Mutating a minibinder against a Leptospira YCII-related protein

The target is a YCII-related domain-containing protein from Leptospira, or possibly one domain of it.

Target sequence: MMKKYLFLSVGFEKPTQEIMQAWGKWFSSIKDRLADSGGHFAIGREVTRKGTIQLPLDLNSITGYIIVNAENMDQAEEIARNCPIITSLKIFEIMSAKG

Starting binder sequence: SKFLEKFLDENVRAYEAVVEAAKAEVEAAKKAGSSEVEAKEKRVEKLEKLLEELKEDAEEVLEKEKREEQQ

Co-folded model of the target and the binder:
Amino acid sequence: MMKKYLFLSVGFEKPTQEIMQAWGKWFSSIKDRLADSGGHFAIGREVTRKGTIQLPLDLNSITGYIIVNAENMDQAEEIARNCPIITSLKIFEIMSAKG
Amino acid sequence: SKFLEKFLDENVRAYEAVVEAAKAEVEAAKKAGSSEVEAKEKRVEKLEKLLEELKEDAEEVLEKEKREEQQ
């Protein structure tokens, strides 16, 4: 049974040409597994009970997302290990009420 | 590929937003009479240079990809 995994990219840094090319190859290699080809985030905000905080855009920031279909977390992690990330990639299973 | 083109376009747009935010910080610092104006202006210059490099690199990578696909 396929599950959905949220990949969150971490870190804001200019990619090299080699990294750009590797991203192209990576997307091609997993295109049949993409539930959502994702997006890159602009500057964000955090809404709290005490008000709104302007989020920074630095090496600790979440900068994008992708949603991937995989059988389990081990498979999702293997897909992520091939990703040409600059800093890190956080992986979460998206729990389904129907599944 | 369309995925790479989308990825690079979004990267450029994110960097443009950072440059604009840095420029706004310079303007705010000037209005406040802050001693940090010169440092903030140098950051804007550095970010603008990186943005131009990002655009040039993205263009070259996409051109290389198109050439390889045609061969």
């Amino acid at each position: 049974m396929m599950k959905k995994y949220l990949f969150l990219s971490v870190g804001f840094e200019k990619p090299t040409q080699e990294i750009m090319q590797a991203w192209g190859k990576w997307f091609s290699s997993i295109k049949d597994r993409l539930a959502d080809s994702g997006g890159h985030f602009a500057i964000g905000r955090e809404v709290t009970r005490k008000g709104t905080i302007q989020l920074p855009l630095d090496l600790n920031s979440i900068t994008g997302y992708i949603i991937v279909n995989a059988e389990n977390m081990d498979q999702a992690e293997e897909i992520a290990r091939n990703c040409p990330i600059i800093t890190s990639l956080k992986i979460f299973e998206i729990m389904s009420a129907k599944g | 590929s369309k995925f790479l083109e989308k990825f690079l376009d979004e990267n450029v747009r994110a960097y443009e937003a950072v440059v604009e935010a840095a420029k706004a910080e310079v303007e705010a610092a000037k209005k406040a009479g802050s001693s940090e104006v010169e440092a903030k202006e140098k950051r804007v210059e550095k970010l603008e240079k990186l943005l131009e490099e990002l655009k040039e690199d993205a263009e070259e990578v996409l051109e290389k990809e198109k050439r390889e696909e045609q061969q």

Every structure and binding effect described here was predicted by computation rather than measured.

Step 1. Modeling suggested that, upon mutation E10G in its first helix, the binder gained affinity for the target. The glutamate had rested against target H40 and hydrogen-bonded to its backbone, whereas glycine hardly reached it. However, binder F7 and N11 gained backbone hydrogen bonds with H40, and binder L4 met target W23. Removing the side chain may have let the helix settle closer, outweighing small losses nearby. E10G entered the working design.

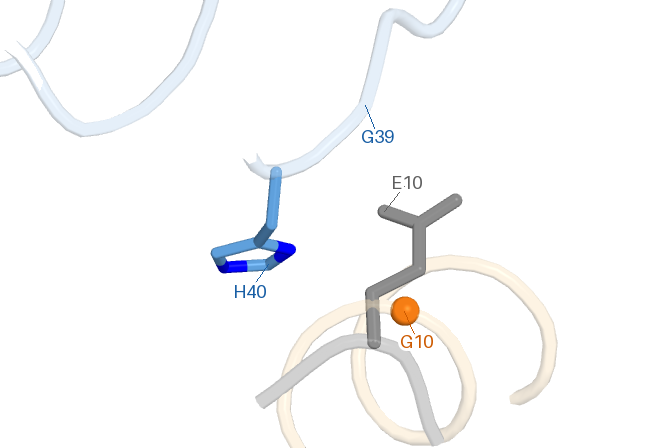
E10G beside target G39 and H40, with the old side chain in gray, the new one in orange and the target's residues in blue. Here and below, any dashes link polar atoms that lie close in one sampled model; the text goes by what most predictions agree on, which may be fewer bonds.

Step 2. My read on L54Q, in the second helix, was a large predicted loss in affinity. Leucine had lain against target K14 and P15. Glutamine kept only the K14 contact, and binder Y15 also stopped leaning on that lysine. A proline ring and the stem of a lysine make a greasy surface, which probably suits leucine better than a polar amide. L54 stayed.

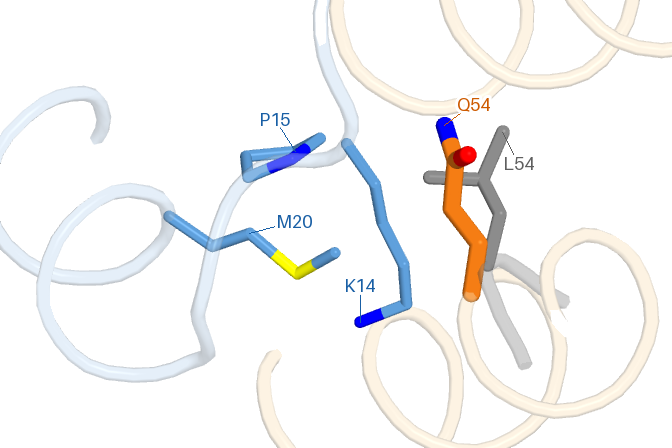
L54Q with target K14, P15 and M20.

Step 3. Variant N11M, modeled against the target, showed no real change in affinity. Methionine kept the backbone hydrogen bond to target H40 and reached target P15 and W23, but gave up asparagine's side-chain hydrogen bond to H40. The nonpolar gain and polar loss may have canceled out. The mutation was not kept.

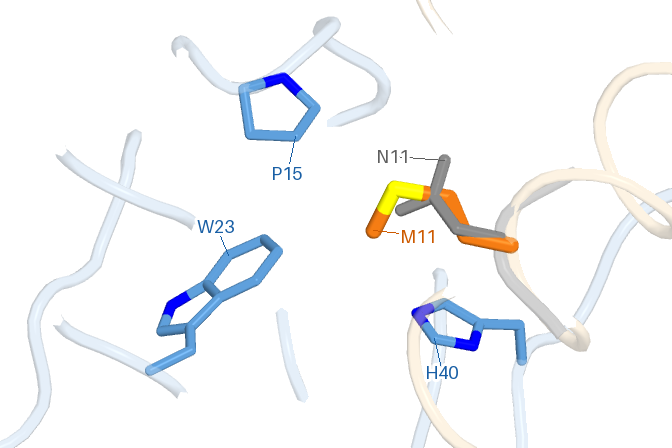
N11M with target P15, W23 and H40.

Step 4. By the model's reckoning, the A14Q variant was a stronger binder than the working design. Alanine, in the first helix, had only grazed target H40 and F41. Glutamine lay along target F12 and H40 and hydrogen-bonded to the backbone of target F41 and T63. It apparently had the length to fill a gap and the amide to satisfy the polar groups at the far end. A14Q was carried forward.

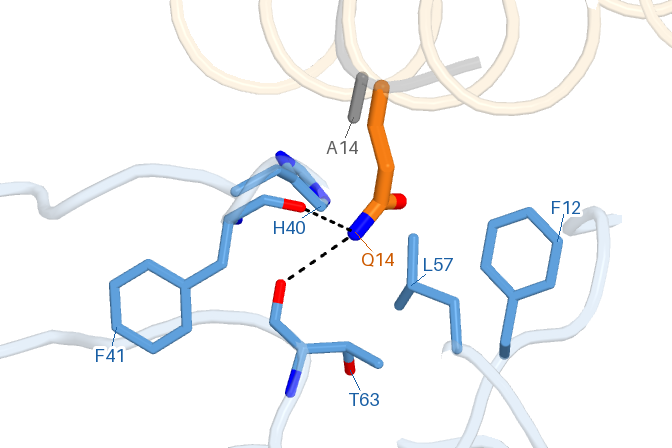
A14Q with target F12, H40, F41, L57 and T63.

Step 5. With D57V, in the second helix, modeling suggested that the binder lost much of its affinity. Aspartate had formed a salt bridge with target K14 and a hydrogen bond with target Q17, while touching Q17 and M20. Valine touched target P15, T16, Q17 and M20 but could make neither polar bond, and the first helix lost its backbone hydrogen bonds to target H40. Broader nonpolar contact seemed a poor substitute for the carboxylate, and D57 stayed.

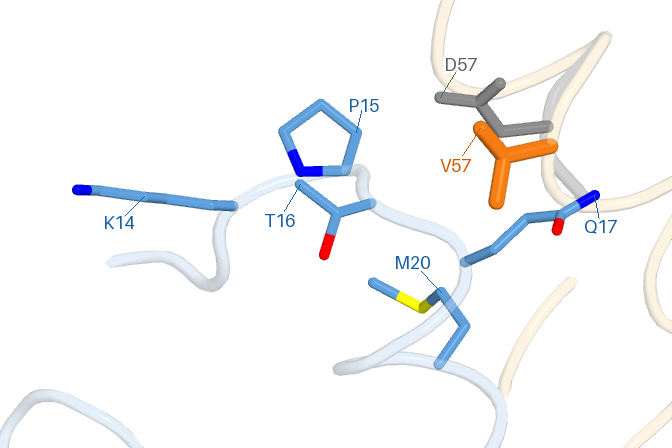
D57V with target K14, P15, T16, Q17 and M20.

Step 6. For E53P, my read of the prediction was probably no real difference. Glutamate had leaned on target K14, which proline scarcely reached, while binder L50 picked up a contact with that lysine. Proline usually strains a helix, so the tolerance was notable, and the contacts did not fully explain it. The working design kept E53.

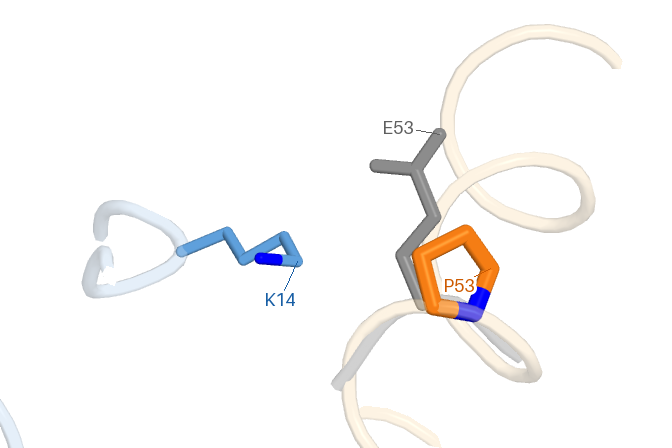
E53P beside target K14.

Step 7. Variant D57T came out with a large loss in computed affinity. Threonine remained against target Q17 and M20, but the salt bridge to K14 and the hydrogen bond to Q17 disappeared. Binder E53 formed its own salt bridge with target K14 without rescuing the result. That suggested that a hydroxyl was not enough and that the exact placement of the negative charge mattered. The mutation was dropped.

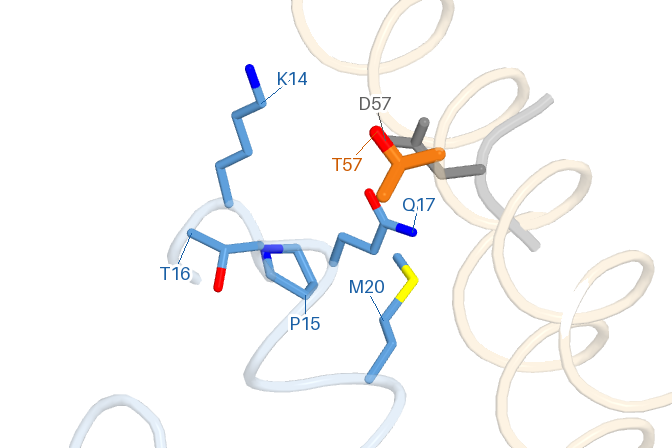
D57T with target K14, P15, T16, Q17 and M20.

Step 8. The model rated the L50F variant a far weaker binder than the working design. Leucine, in the second helix, had only brushed target K14. Phenylalanine pressed against it, while binder Y15 lost both its contact with that lysine and its hydrogen bond to the lysine's backbone. The new ring may have crowded out a more useful partner. L50 remained.

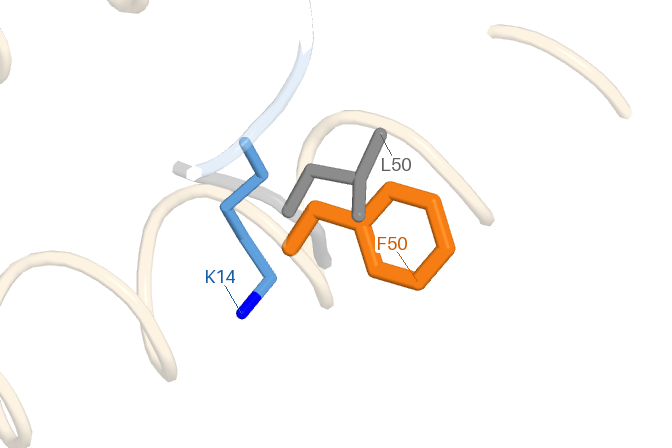
L50F beside target K14.

Step 9. Modeling suggested that D57H cost the binder a great deal of affinity. Like threonine, histidine touched target Q17 and M20 without reproducing aspartate's bonds to K14 and Q17. Binder F7 and N11 also lost their backbone hydrogen bonds to target H40. Histidine offers a lysine no negative charge, and losing that anchor may have shifted the whole binder. It was set aside.

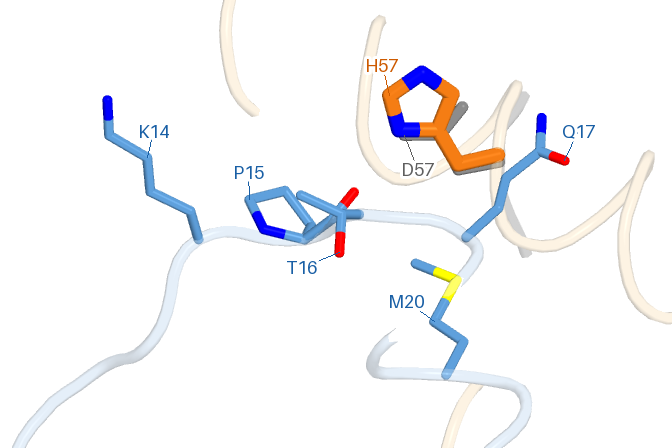
D57H with target K14, P15, T16, Q17 and M20.

Step 10. I read D57Y as another large predicted loss in affinity. The model could not place this variant reliably, so there were no trustworthy new contacts to compare. Tyrosine removed the charge that had paired with target K14 and added considerable bulk, and either could have been responsible. The working design again kept aspartate.

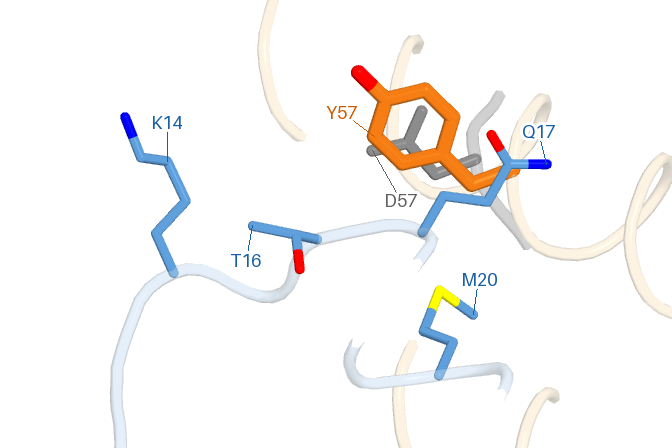
D57Y with target K14, T16, Q17 and M20.

Step 11. Variant F3D, near the start of the first helix, showed a gain in predicted affinity. Phenylalanine had touched target F27, K31, L34 and S37. Aspartate kept only F27 and S37, but added a hydrogen bond to S37, and binder K6 formed a salt bridge with target D36. This edge of the site may favor a small polar residue over a large ring. Aspartate also tends to stabilize a helix's first turn. F3D joined the working design.

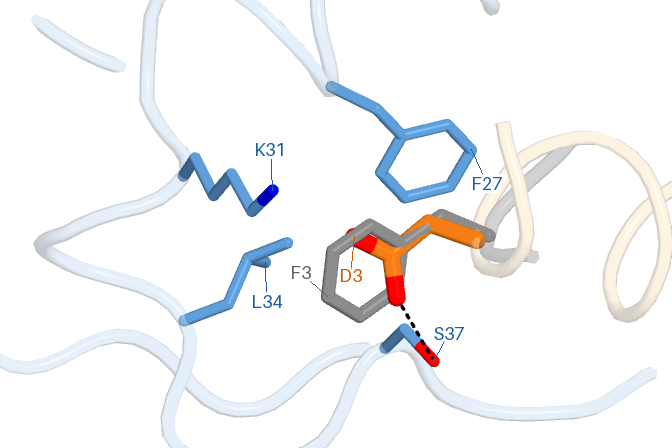
F3D with target F27, K31, L34 and S37.

Step 12. By the model's estimate, the Q14F variant bound more weakly than the working design. Phenylalanine touched target F12, H40, L57 and T63, but could not make glutamine's hydrogen bonds to the backbone of F41 and T63. Farther along the helix, binder D3 lost target S37 and binder K6 lost its salt bridge. Filling this space seemed to pay best when the target's backbone also found a partner. Q14 was retained.

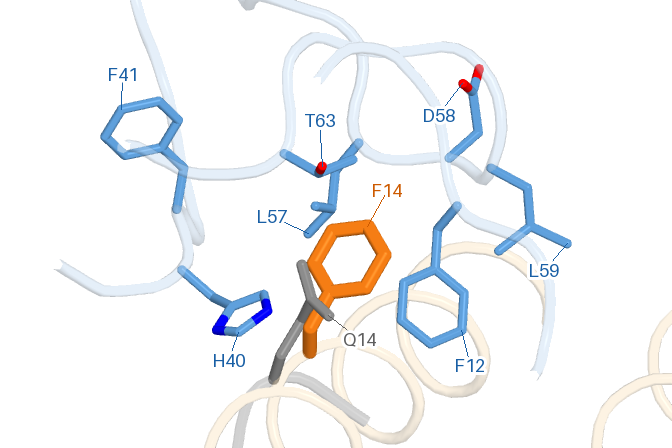
Q14F with target F12, H40, F41, L57 and T63.

Step 13. Modeling suggested that, with N11W, the binder retained about the same affinity. As methionine had, tryptophan extended to target P15 and W23 while preserving the backbone hydrogen bond to H40. The position evidently had room to spare, and its main contribution may have come from the backbone, which all three residues shared. N11 stayed in place.

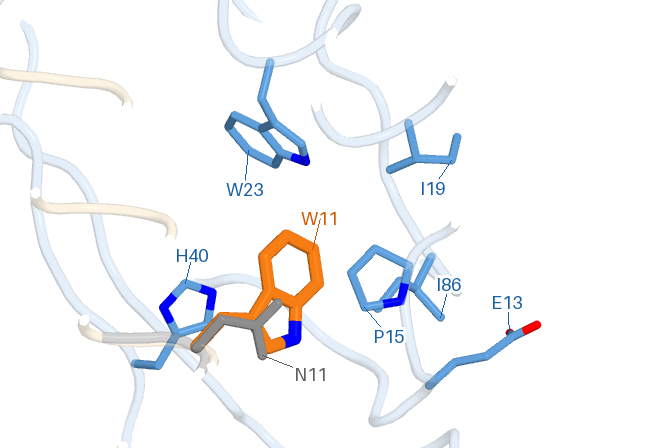
N11W with target P15, W23 and H40.

Step 14. My read on A58K, in the second helix, was probably no change in modeled affinity. Alanine had hardly met target M20, lysine did no more, and no other contacts changed. The longer side chain presumably pointed into solvent, where its charge mattered little. It was not adopted.

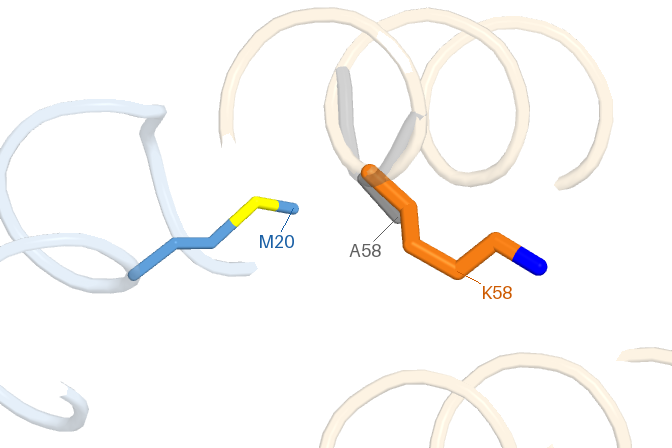
A58K beside target M20.

Step 15. Variant D3V, modeled against the target, showed a loss in affinity. Valine still touched target F27 but lost all of aspartate's contact with S37, including the hydrogen bond. Binder K6 also let go of target D36, S37 and G38. With both phenylalanine and valine trailing aspartate, polarity looked more useful here than nonpolar surface. D3 remained.

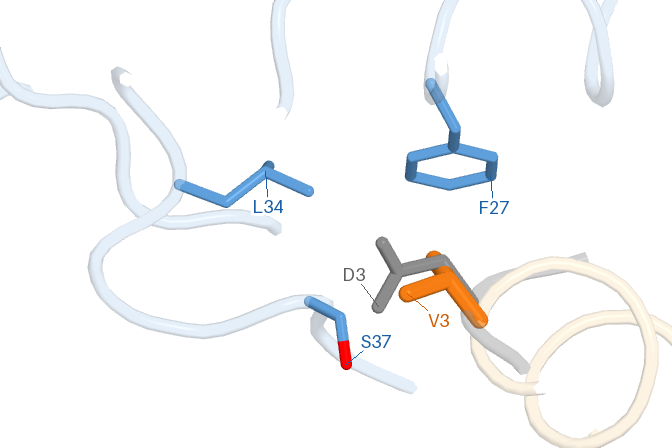
D3V with target F27, L34 and S37.

Step 16. By the model's reckoning, the K6N variant was about as good a binder as the working design. Lysine had made a salt bridge with target D36 and hydrogen bonds to S37 and the G38 backbone, while asparagine held no lasting contact. Binder D3 traded its hydrogen bond to target S37 for a salt bridge with target K31. Either that compensated, or the lysine's bonds were worth little, as is common for exposed polar contacts. K6 was kept.

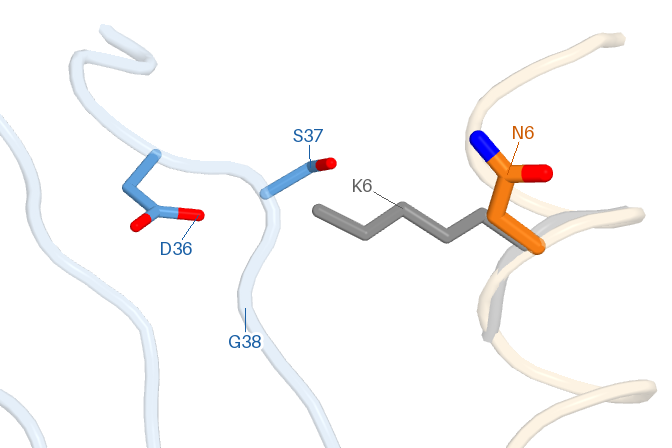
K6N with target D36, S37 and G38.

Step 17. Modeling suggested that, upon mutation Y15R in the first helix, the binder lost affinity. Arginine still lay against target F12 and K14, but lacked tyrosine's hydrogen bond to the K14 backbone. Binder L50 and E53 also lost touch with that lysine. Placing a positive charge beside target K14 probably unsettled the group of residues around it. Y15 stayed.

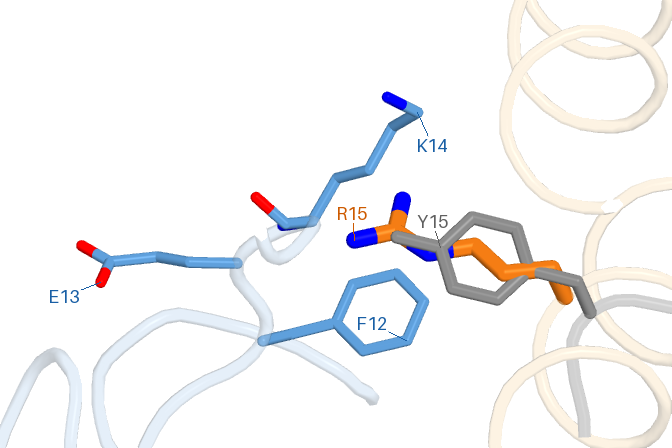
Y15R with target F12, E13 and K14.

The best design overall carried F3D, E10G and A14Q. It was predicted to bind far better than the starting design, with a confidently modeled interface.

Final binder sequence: SKDLEKFLDGNVRQYEAVVEAAKAEVEAAKKAGSSEVEAKEKRVEKLEKLLEELKEDAEEVLEKEKREEQQ

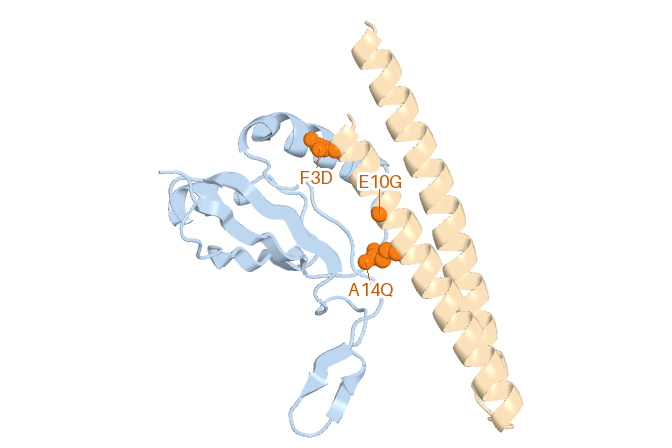
The whole final complex, with the target in pale blue, the binder in pale orange and the side chains that differ from the start as orange spheres.

So what does this target want from a binder? Above all, the predictions favored a well-fitted setting for target K14 and its neighbors. That meant aspartate at binder position 57 to pair with K14 and Q17, leucine at 54 against K14 and P15, and tyrosine at 15 to reach the K14 backbone. Each of the four replacements for D57 brought a large predicted loss. Glutamine at 54, a bulky ring at 50 and arginine at 15 also look like choices to avoid.

Along the first helix, the predictions favored glycine over glutamate at position 10, probably to allow a close approach to target H40. They preferred glutamine at 14, where it could bond to the backbone of target F41 and T63, and aspartate at 3, beside target S37. Nonpolar residues fared worse at both 3 and 14, even when they touched more of the target.

Binder L4, F7, L8, V18 and V61 supplied nonpolar contact with target F12, M20, W23, F27 and L57, but they were never mutated, so their importance remains an inference. Positions 6, 11, 53 and 58 tolerated the substitutions tried without benefiting. Overall, the predictions favored well-placed polar partners and a snug fit over added bulk.